# Shaping a nanobody against a nucleoside 2-deoxyribosyltransferase

The surface this nanobody covers on its target, an alphaproteobacterial nucleoside 2-deoxyribosyltransferase, comprises a loop near the N-terminus, a second loop and an adjoining helix. All structures and binding outcomes here are computed predictions, and none has been measured.

Target: MKVYCVHSRAFDFRNAYYKPLAQLAKATGHTFIFPHEQEDAVQNSQDIIRSCDLVVAEVSFPSIGMGIEIGWAHAYGKPIVAIFRQNANLSSSLHIITNDIHSYADPEEIASIVAPFLE

Starting nanobody: QVQLAETGGGLVQPGGARTLSCAASESVSNLVAMGWYRQAPGKPRELVAEIYQFDDKNYGDSLKGRFTISRDNAANTVNLQMNNLAPEDTALYYCNARYADFFSEEEYWGQGTQVTVSS

Here is the predicted structure of the unmutated complex.
């Protein structure tokens, strides 16, 4: 599977979001796209999202860019798994986009939450 | 363009405390992150502390819980409270700010303020 990872930049996403998903990618052999892993921001993220099989979205913190990418994923009919920190305030409209909405207490839980959707 | 001005450096005795302040030329609430890095002679620059737009925080491993970062929106500053200072904390301390939107990222650095802990 090809998985696109959406997130706000308003937290330490490399250690708290990318790292557990990169470990899952290595363990399963699926392709995960981390758009801000390197200095080169993902060009053409709309086209990349159109070509993906799954979108994972970390939705704990507001972001206009995240909202745009989630909107594209939804419009293209892509499966979306939304994850959030247990104490985050979620937009009530998130249920319009997906029913796969899961909280986590610890970044270590992220891989186990996402793994069932790779099958 | 964001301009950053550090204050609060100087000479301090071992066990002492000091507060560094970083003033930004734009509203600190609009930046995705602000923080402090330090560099001792002959060593790489290292993260001391950072605070994200919605108050998520990250600390460098070497602090042993002695340092606290905070944002003061009224004063338009980010402050670093340093306690129980030791000679190994002697370094040039730099303020850092990051701006990001969907299309671009920008990173800004202050000129640095020296903290010297007497031996």
């Amino acid at each position: 599977m090809k998985v696109y990872c959406v997130h706000s930049r308003a937290f330490d996403f490399r250690n708290a979001y990318y790292k557990p998903l990169a470990q899952l990618a290595k363990a399963t052999g699926h392709t995960f796209i981390f758009p801000h892993e390197q200095e080169d921001a993902v060009q053409n993220s709309q086209d990349i999202i159109r070509s993906c099989d799954l979108v994972v979205a970390e939705v704990s913190f507001p972001s206009i860019g995240m909202g745009i990418e989630i909107g594209w994923a939804h419009a293209y009919g892509k499966p979306i798994v939304a994850i959030f920190r247990q104490n985050a305030n979620l937009s009530s409209s998130l249920h319009i986009i997906t029913n796969d909405i899961h909280s986590y207490a610890d970044p270590e839980e992220i891989a186990s939450i996402v793994a069932p959707f790779l099958e | 363009q964001v301009q950053l001005a550090e204050t609060g450096g100087g000479l301090v005795q071992p066990g002492g405390a000091r507060t560094l302040s970083c003033a930004a030329s734009e509203s600190v609430s609009n930046l995705v992150a602000m923080g402090w890095y330090r560099q001792a002679p002959g060593k790489p620059r290292e993260l001391v502390a950072e605070i994200y737009q919605f108050d998520d925080k990250n600390y460098g491993d070497s602090l042993k819980g002695r340092f606290t970062i905070s944002r003061d929106n009224a004063a338009n500053t980010v402050n670093l409270q340093m306690n129980n200072l030791a000679p190994e904390d002697t370094a040039l301390y730099y303020c850092n700010a990051r701006y990001a939107d969907f299309f671009s990222e920008e990173e800004y650095w202050g000129q640095g303020t020296q903290v010297t802990v007497s031996s």

Numbering is sequential along each chain rather than following an antibody scheme. Initially, the nanobody's CDR2 lies against target residues Ala10 to Asp12, Phe61, Pro62 and Arg85. CDR1 touches Arg9 and Ala10, while CDR3 meets Arg9 and the helix bearing Gly65, Ile68 and Trp72. All changes are in the nanobody. Each mutant is built on and compared with the reference, the best design so far.

## 1. F54A + A100E

The nanobody's Phe54 rests against the target's Ala10, Phe61 and Pro62, and its Ala100 against Arg9. With alanine at 54 and glutamate at 100, predicted affinity rises sharply, and the mutant becomes the reference.

The pose shifts. Ala54 forms a backbone-to-backbone hydrogen bond with target Ala10 and contacts Phe11 and Phe61, while Glu100 hydrogen-bonds to the backbone of Arg9. The nanobody's Asp56 trades Phe61 for a bond to the Asp12 backbone, and its Phe102 leaves Gly65 and Ile68. Removing the ring may let CDR2 settle closer, although neither change is tested alone.

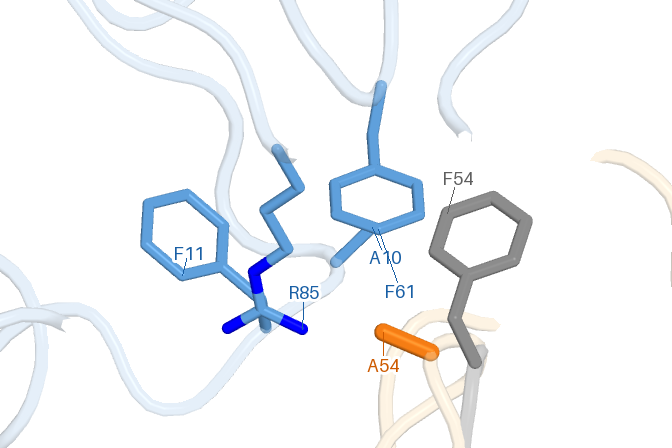
F54A near target Ala10, Phe11 and Phe61, with the old binder laid onto the new pose (old side chain gray, new orange, target residues blue). Each close-up shows one of several predicted models, with close polar atoms joined by dashes; the description keeps to bonds found in a majority of the models.

## 2. Y52F + F102I

Tyr52, which lies on target Ala10, Phe11 and Asp12, loses its hydroxyl, and Phe102, now against target Ile64, becomes isoleucine. The modelled interaction gets stronger, and both changes are carried forward.

Both new residues keep the same partners, though the nanobody's Phe103 loses target Glu69. The contacts do not explain the gain; a less polar ring may simply be easier to bury.

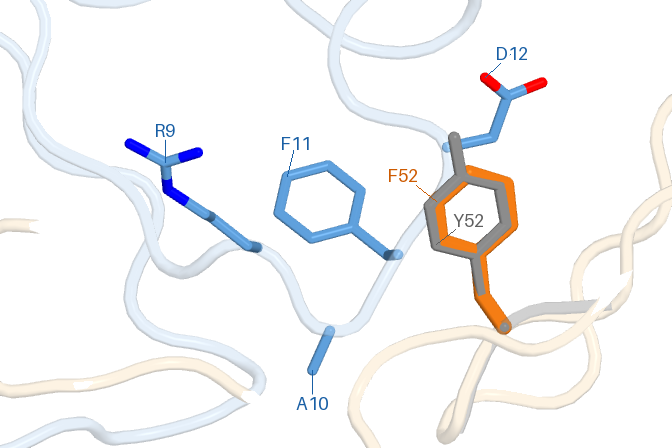
Y52F beside target residues Arg9 to Asp12.

## 3. N58F + I102P + F103Y

In the reference, Asn58 grazes the target's Asp12 and Asn15, Ile102 touches Ile64, and Phe103 covers Gly65, Ile68 and Trp72. The triple mutant ranks far lower.

Phe58 gains a firmer contact with target Asn15 and Pro102 retains Ile64, but Tyr103 has no stable partner, and Glu100 loses its backbone bond to Arg9. Proline's rigidity or the added hydroxyl may unseat CDR3.

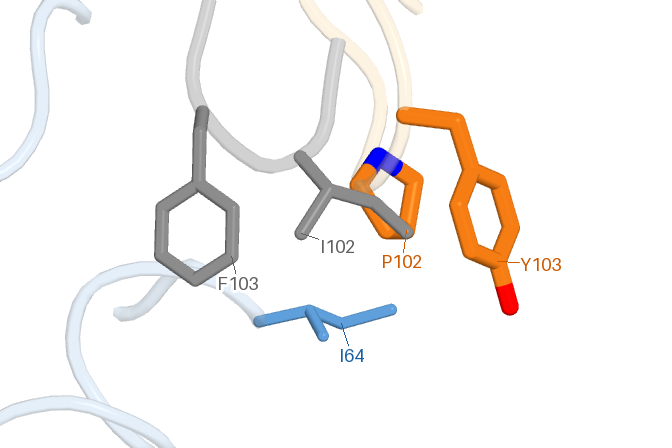
F103Y and I102P with target Ile64, the old binder laid onto the new pose.

## 4. F52H + D56F

Histidine replaces Phe52, which covers target Ala10 to Asp12. Phenylalanine replaces Asp56, which touches Phe11, bonds to the Asp12 backbone and forms a salt bridge with Arg85. The modelled interaction gets much weaker.

No reliable pose emerges. Phenylalanine cannot make aspartate's polar bonds and histidine is less hydrophobic than the ring it replaces, so either could be responsible.

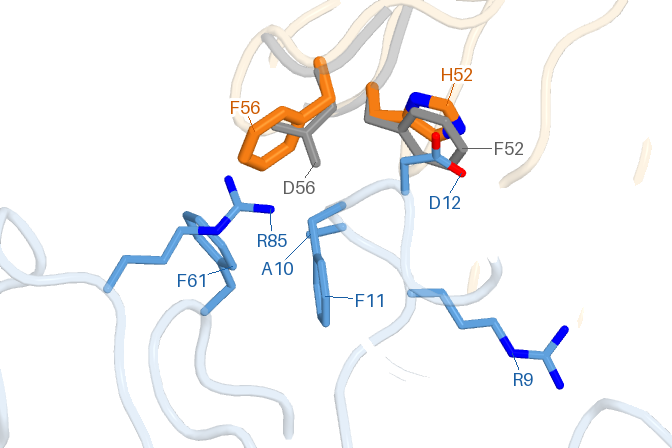
D56F and F52H near target Arg9 to Asp12 and Arg85, with the mutant laid onto the earlier design's pose.

## 5. A54G + I102G + E105D

Three side chains shrink: Ala54 on target Phe11 and Phe61, Ile102 on Ile64, and Glu105, which is salt-bridged to Arg9. Predicted affinity falls.

Asp105 preserves the salt bridge and Gly54 the backbone bond to target Ala10, but both glycines give up their predecessors' nonpolar contacts. New hydrogen bonds, from Gly102 to Arg9 and Glu100 to Ser63, apparently do not compensate.

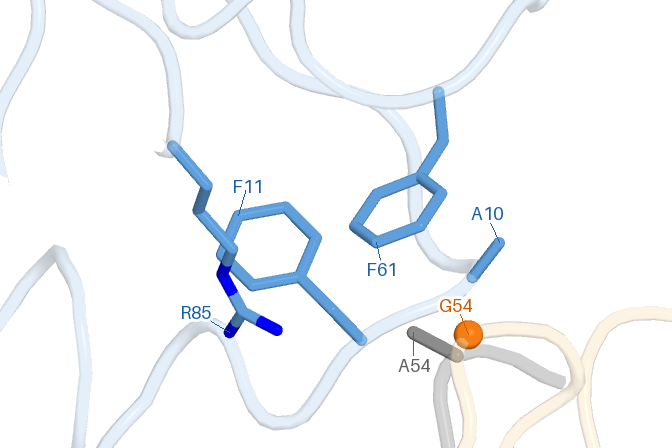
A54G beside target Ala10, Phe11 and Phe61.

## 6. V32M + I102V + S104F

Val32 sits against the target's Arg9 and Ala10, Ile102 meets Ile64, and Ser104 only brushes Arg9. This combination ranks lower than the reference.

The replacements keep those contacts. Phe103 gains target Glu69 and a backbone bond to Arg9, but Glu100 loses its own bond to Arg9, perhaps because the added bulk disturbs the fit there.

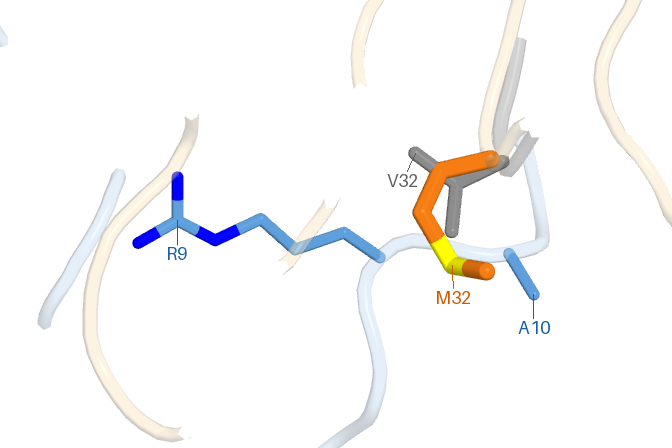
V32M next to target Arg9 and Ala10.

## 7. K57T + F103Y + S104N

Lys57 and Ser104 lightly touch target Asp12 and Arg9, respectively, while Phe103 lies on the helix. With these three replaced, the modelled interaction gets weaker.

Thr57 remains peripheral. Tyr103 keeps target Trp72 but leaves Gly65 and Ile68, and both it and Asn104 contact Val42. As in mutant 3, tyrosine accompanies poorer helix coverage, suggesting that its hydroxyl suits this patch badly.

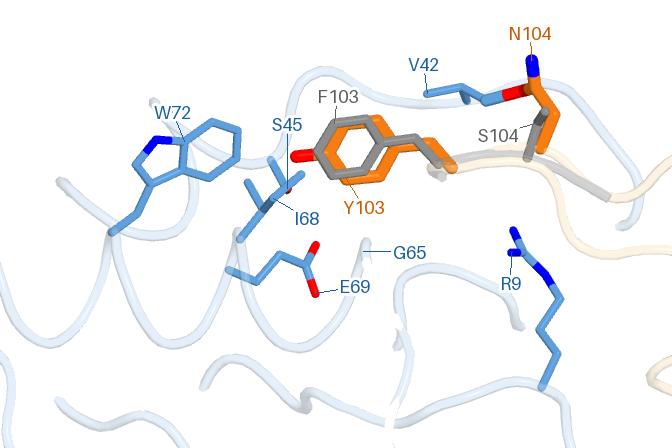
F103Y and S104N among target Val42, Gly65, Ile68 and Trp72.

## 8. F52M + D56L

Aliphatic side chains replace Phe52, on the target's N-terminal loop, and Asp56, which links to that loop and to Arg85. Predicted affinity falls steeply.

The complex cannot be modelled with confidence. Hydrophobicity alone seems insufficient here: methionine lacks a flat ring, and leucine cannot pair with arginine.

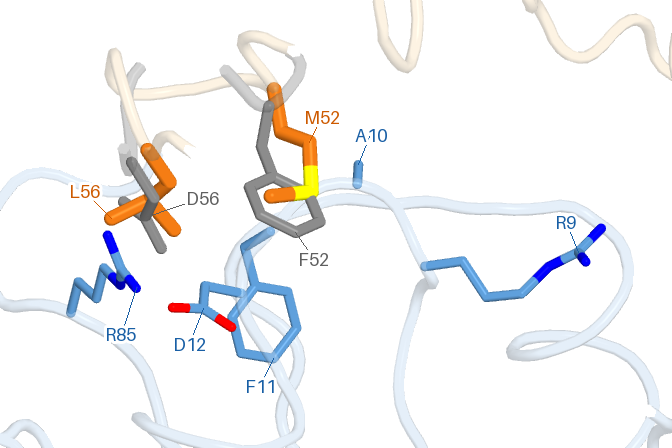
F52M and D56L near target Arg9 to Asp12 and Arg85.

## 9. V32F + S104G

Val32, against target Arg9 and Ala10, grows into a ring, while Ser104, at the edge of Arg9, loses its side chain. The mutant ranks lower.

Phe32 touches only Arg9, and Gly104 skims Arg9 and Val42. Glu100 exchanges its bond to the target's Arg9 backbone for one to Ser63. Methionine at 32 accompanied the same loss, so large residues may crowd this spot.

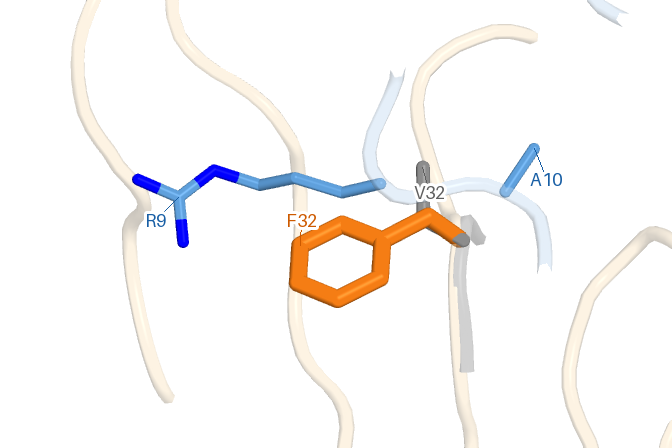
V32F next to target Arg9 and Ala10.

## 10. E100G + F103W + S104A

These changes affect Glu100, bonded to the target's Arg9 backbone, Phe103 on the helix, and Ser104, marginally touching Arg9. Together they make the modelled interaction weaker.

Trp103 extends its coverage to target Gln43 and Glu69, and the nanobody's Asp101 bonds to Arg9, Ser63 and Gly65. However, Gly100 and Ala104 make no lasting contact, and Ile102 leaves Ile64. The losses seem to outweigh the larger ring's reach.

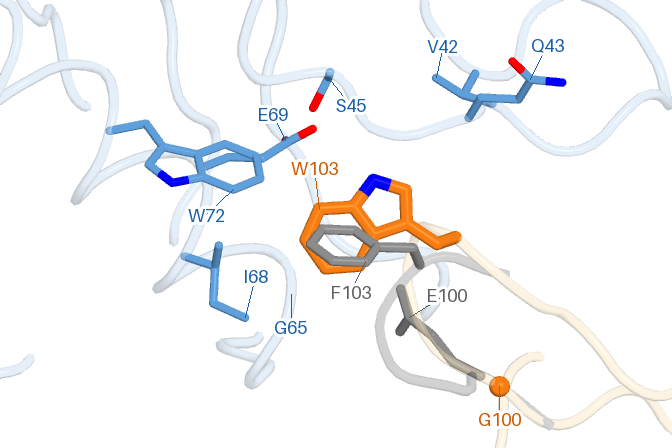
F103W and E100G with target Gln43, Gly65, Ile68, Glu69 and Trp72.

## 11. N30R + V32T + D101L

Asn30 and Asp101 have no consistent target partner, whereas Val32 contacts Arg9 and Ala10. Predicted affinity rises, making this mutant the reference.

Arg30 and Leu101 also lack stable contacts, and Thr32 retains only Arg9. Glu100 gains target Ser8, while Gln53 loses a backbone bond to Ala10. These small differences leave the gain unexplained, though threonine's valine-like size may avoid crowding.

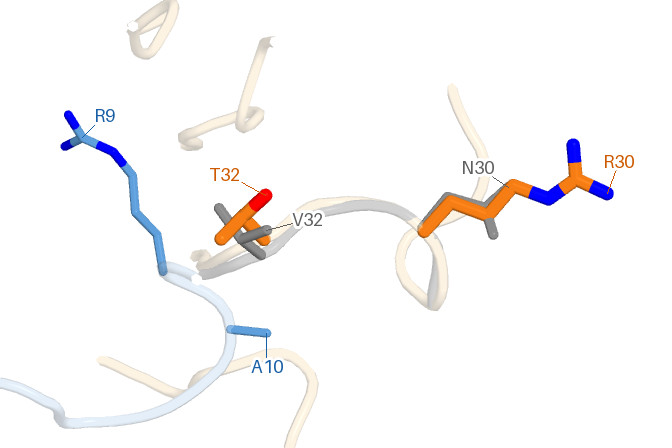
V32T and N30R with target Arg9 and Ala10.

## 12. N58S + I102Y

Serine replaces Asn58, on the fringe of target Asp12 and Asn15, and tyrosine replaces Ile102, against Ile64. The result ranks far lower.

Both positions keep their partners, so the contacts offer no explanation for the drop.

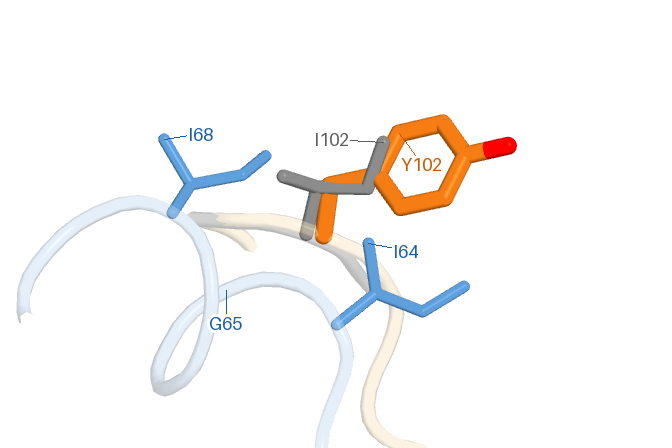
I102Y beside target Ile64, Gly65 and Ile68.

## 13. F52T + E100Y

Both changes face the target's N-terminal loop, where Phe52 covers Ala10 to Asp12 and Glu100 contacts Ser8 and bonds to Arg9. The modelled interaction becomes much weaker.

The pose is too uncertain to interpret. Threonine probably covers too little of the loop, and tyrosine removes a negative charge beside the arginine.

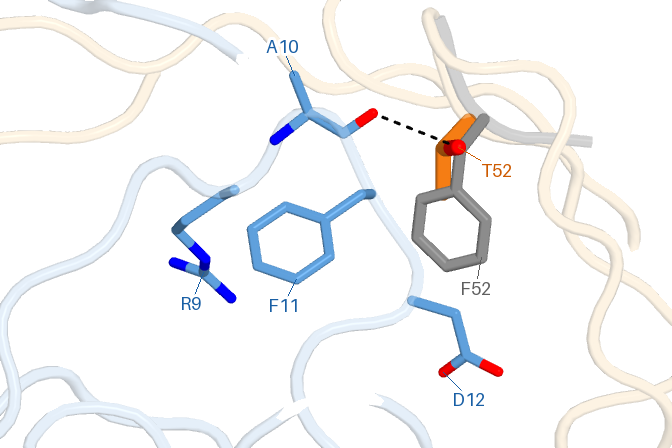
F52T near target residues Arg9 to Asp12.

## 14. F52V + N58T + E100R

Phe52 and Glu100, both on the N-terminal loop, change together with Asn58, which grazes target Asp12 and Asn15. There is a large fall in predicted affinity.

Again, no dependable pose is found. Valine lacks the ring's breadth, and Arg100 could repel the target's Arg9.

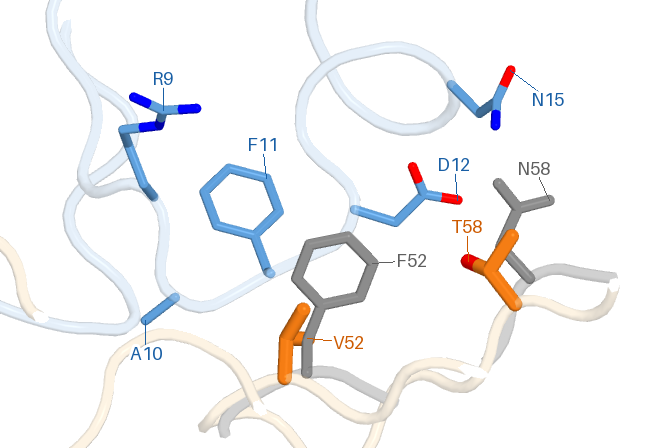
F52V and N58T near target Arg9 to Asp12 and Asn15.

## 15. F52Y + E105Y

Phe52, on target Ala10 to Asp12, reverts to tyrosine, and Glu105, salt-bridged to Arg9, also becomes tyrosine. This pair ranks much lower.

Tyr52 keeps the loop contacts, and Tyr105 touches Arg9 without a salt bridge. Glu100 loses target Ser8 and its bond to Arg9, and Phe103 loses Gly65. Because earlier designs accommodate Tyr52, the missing charge is the likelier main cause.

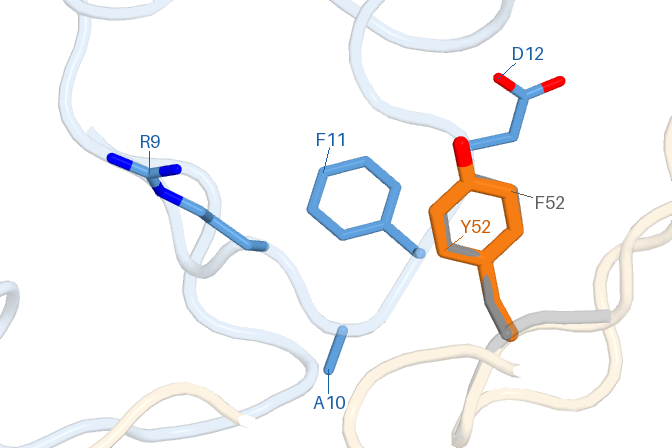
F52Y beside target residues Arg9 to Asp12.

## 16. F52W + Q53G

Phe52, covering target Ala10 to Asp12, is enlarged, while Gln53, in slight contact with Ala10, becomes glycine. The modelled interaction gets far weaker.

Trp52 additionally reaches target Phe13, Gly53 still skims Ala10, and Glu100 loses Ser8. The indole may be too large, or glycine may loosen CDR2.

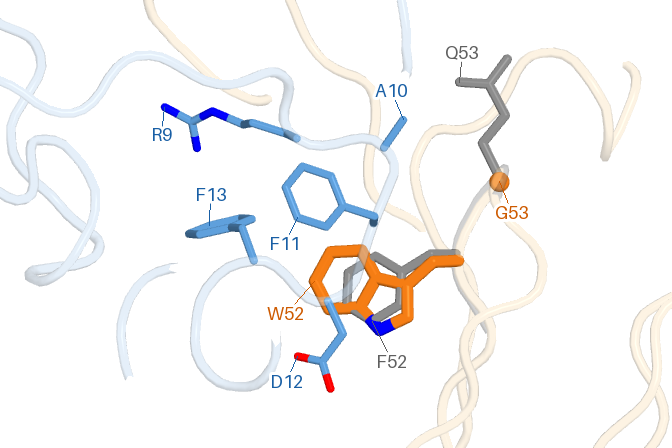
F52W and Q53G beside target residues Arg9 to Phe13.

## The resulting design and what the target favors

The best design is mutant 11, carrying N30R + V32T + Y52F + F54A + A100E + D101L + F102I. It ranks far higher than the starting nanobody, and its interface is predicted with confidence.

Final nanobody: QVQLAETGGGLVQPGGARTLSCAASESVSRLTAMGWYRQAPGKPRELVAEIFQADDKNYGDSLKGRFTISRDNAANTVNLQMNNLAPEDTALYYCNARYELIFSEEEYWGQGTQVTVSS

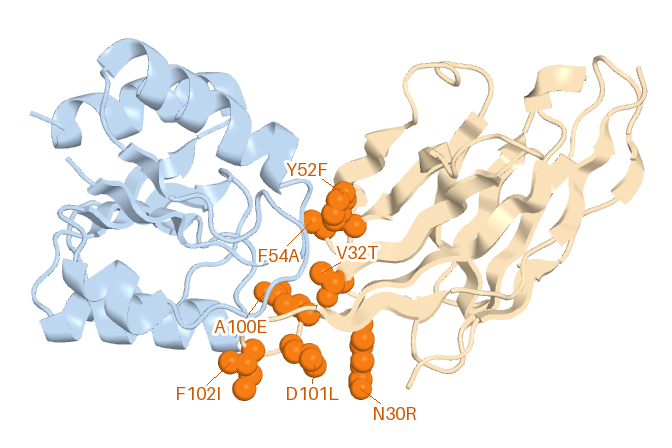
The final complex, with the target pale blue, the nanobody pale orange and side chains that differ from the start as orange spheres.

Every mutant combines changes, so preferences at single positions remain inferences. The predictions favor a binder that holds the target's Ser8 to Asp12 loop from both CDR2 and CDR3. In CDR2, this means phenylalanine at 52, a small alanine at 54 whose backbone meets Ala10, and aspartate at 56 to link the Asp12 backbone with Arg85. Around the target's Arg9, they favor glutamates at 100 and 105 and a compact residue such as threonine at 32. On the helix, isoleucine at 102 suits Ile64, and phenylalanine at 103 suits Gly65, Ile68, Glu69 and Trp72.

The predictions argue against replacing Phe52, removing the acidic groups at 56, 100 or 105, adding bulk at 32, or placing tyrosine at 103. They also give little reason to pursue extra contacts at the expense of those already holding the loop.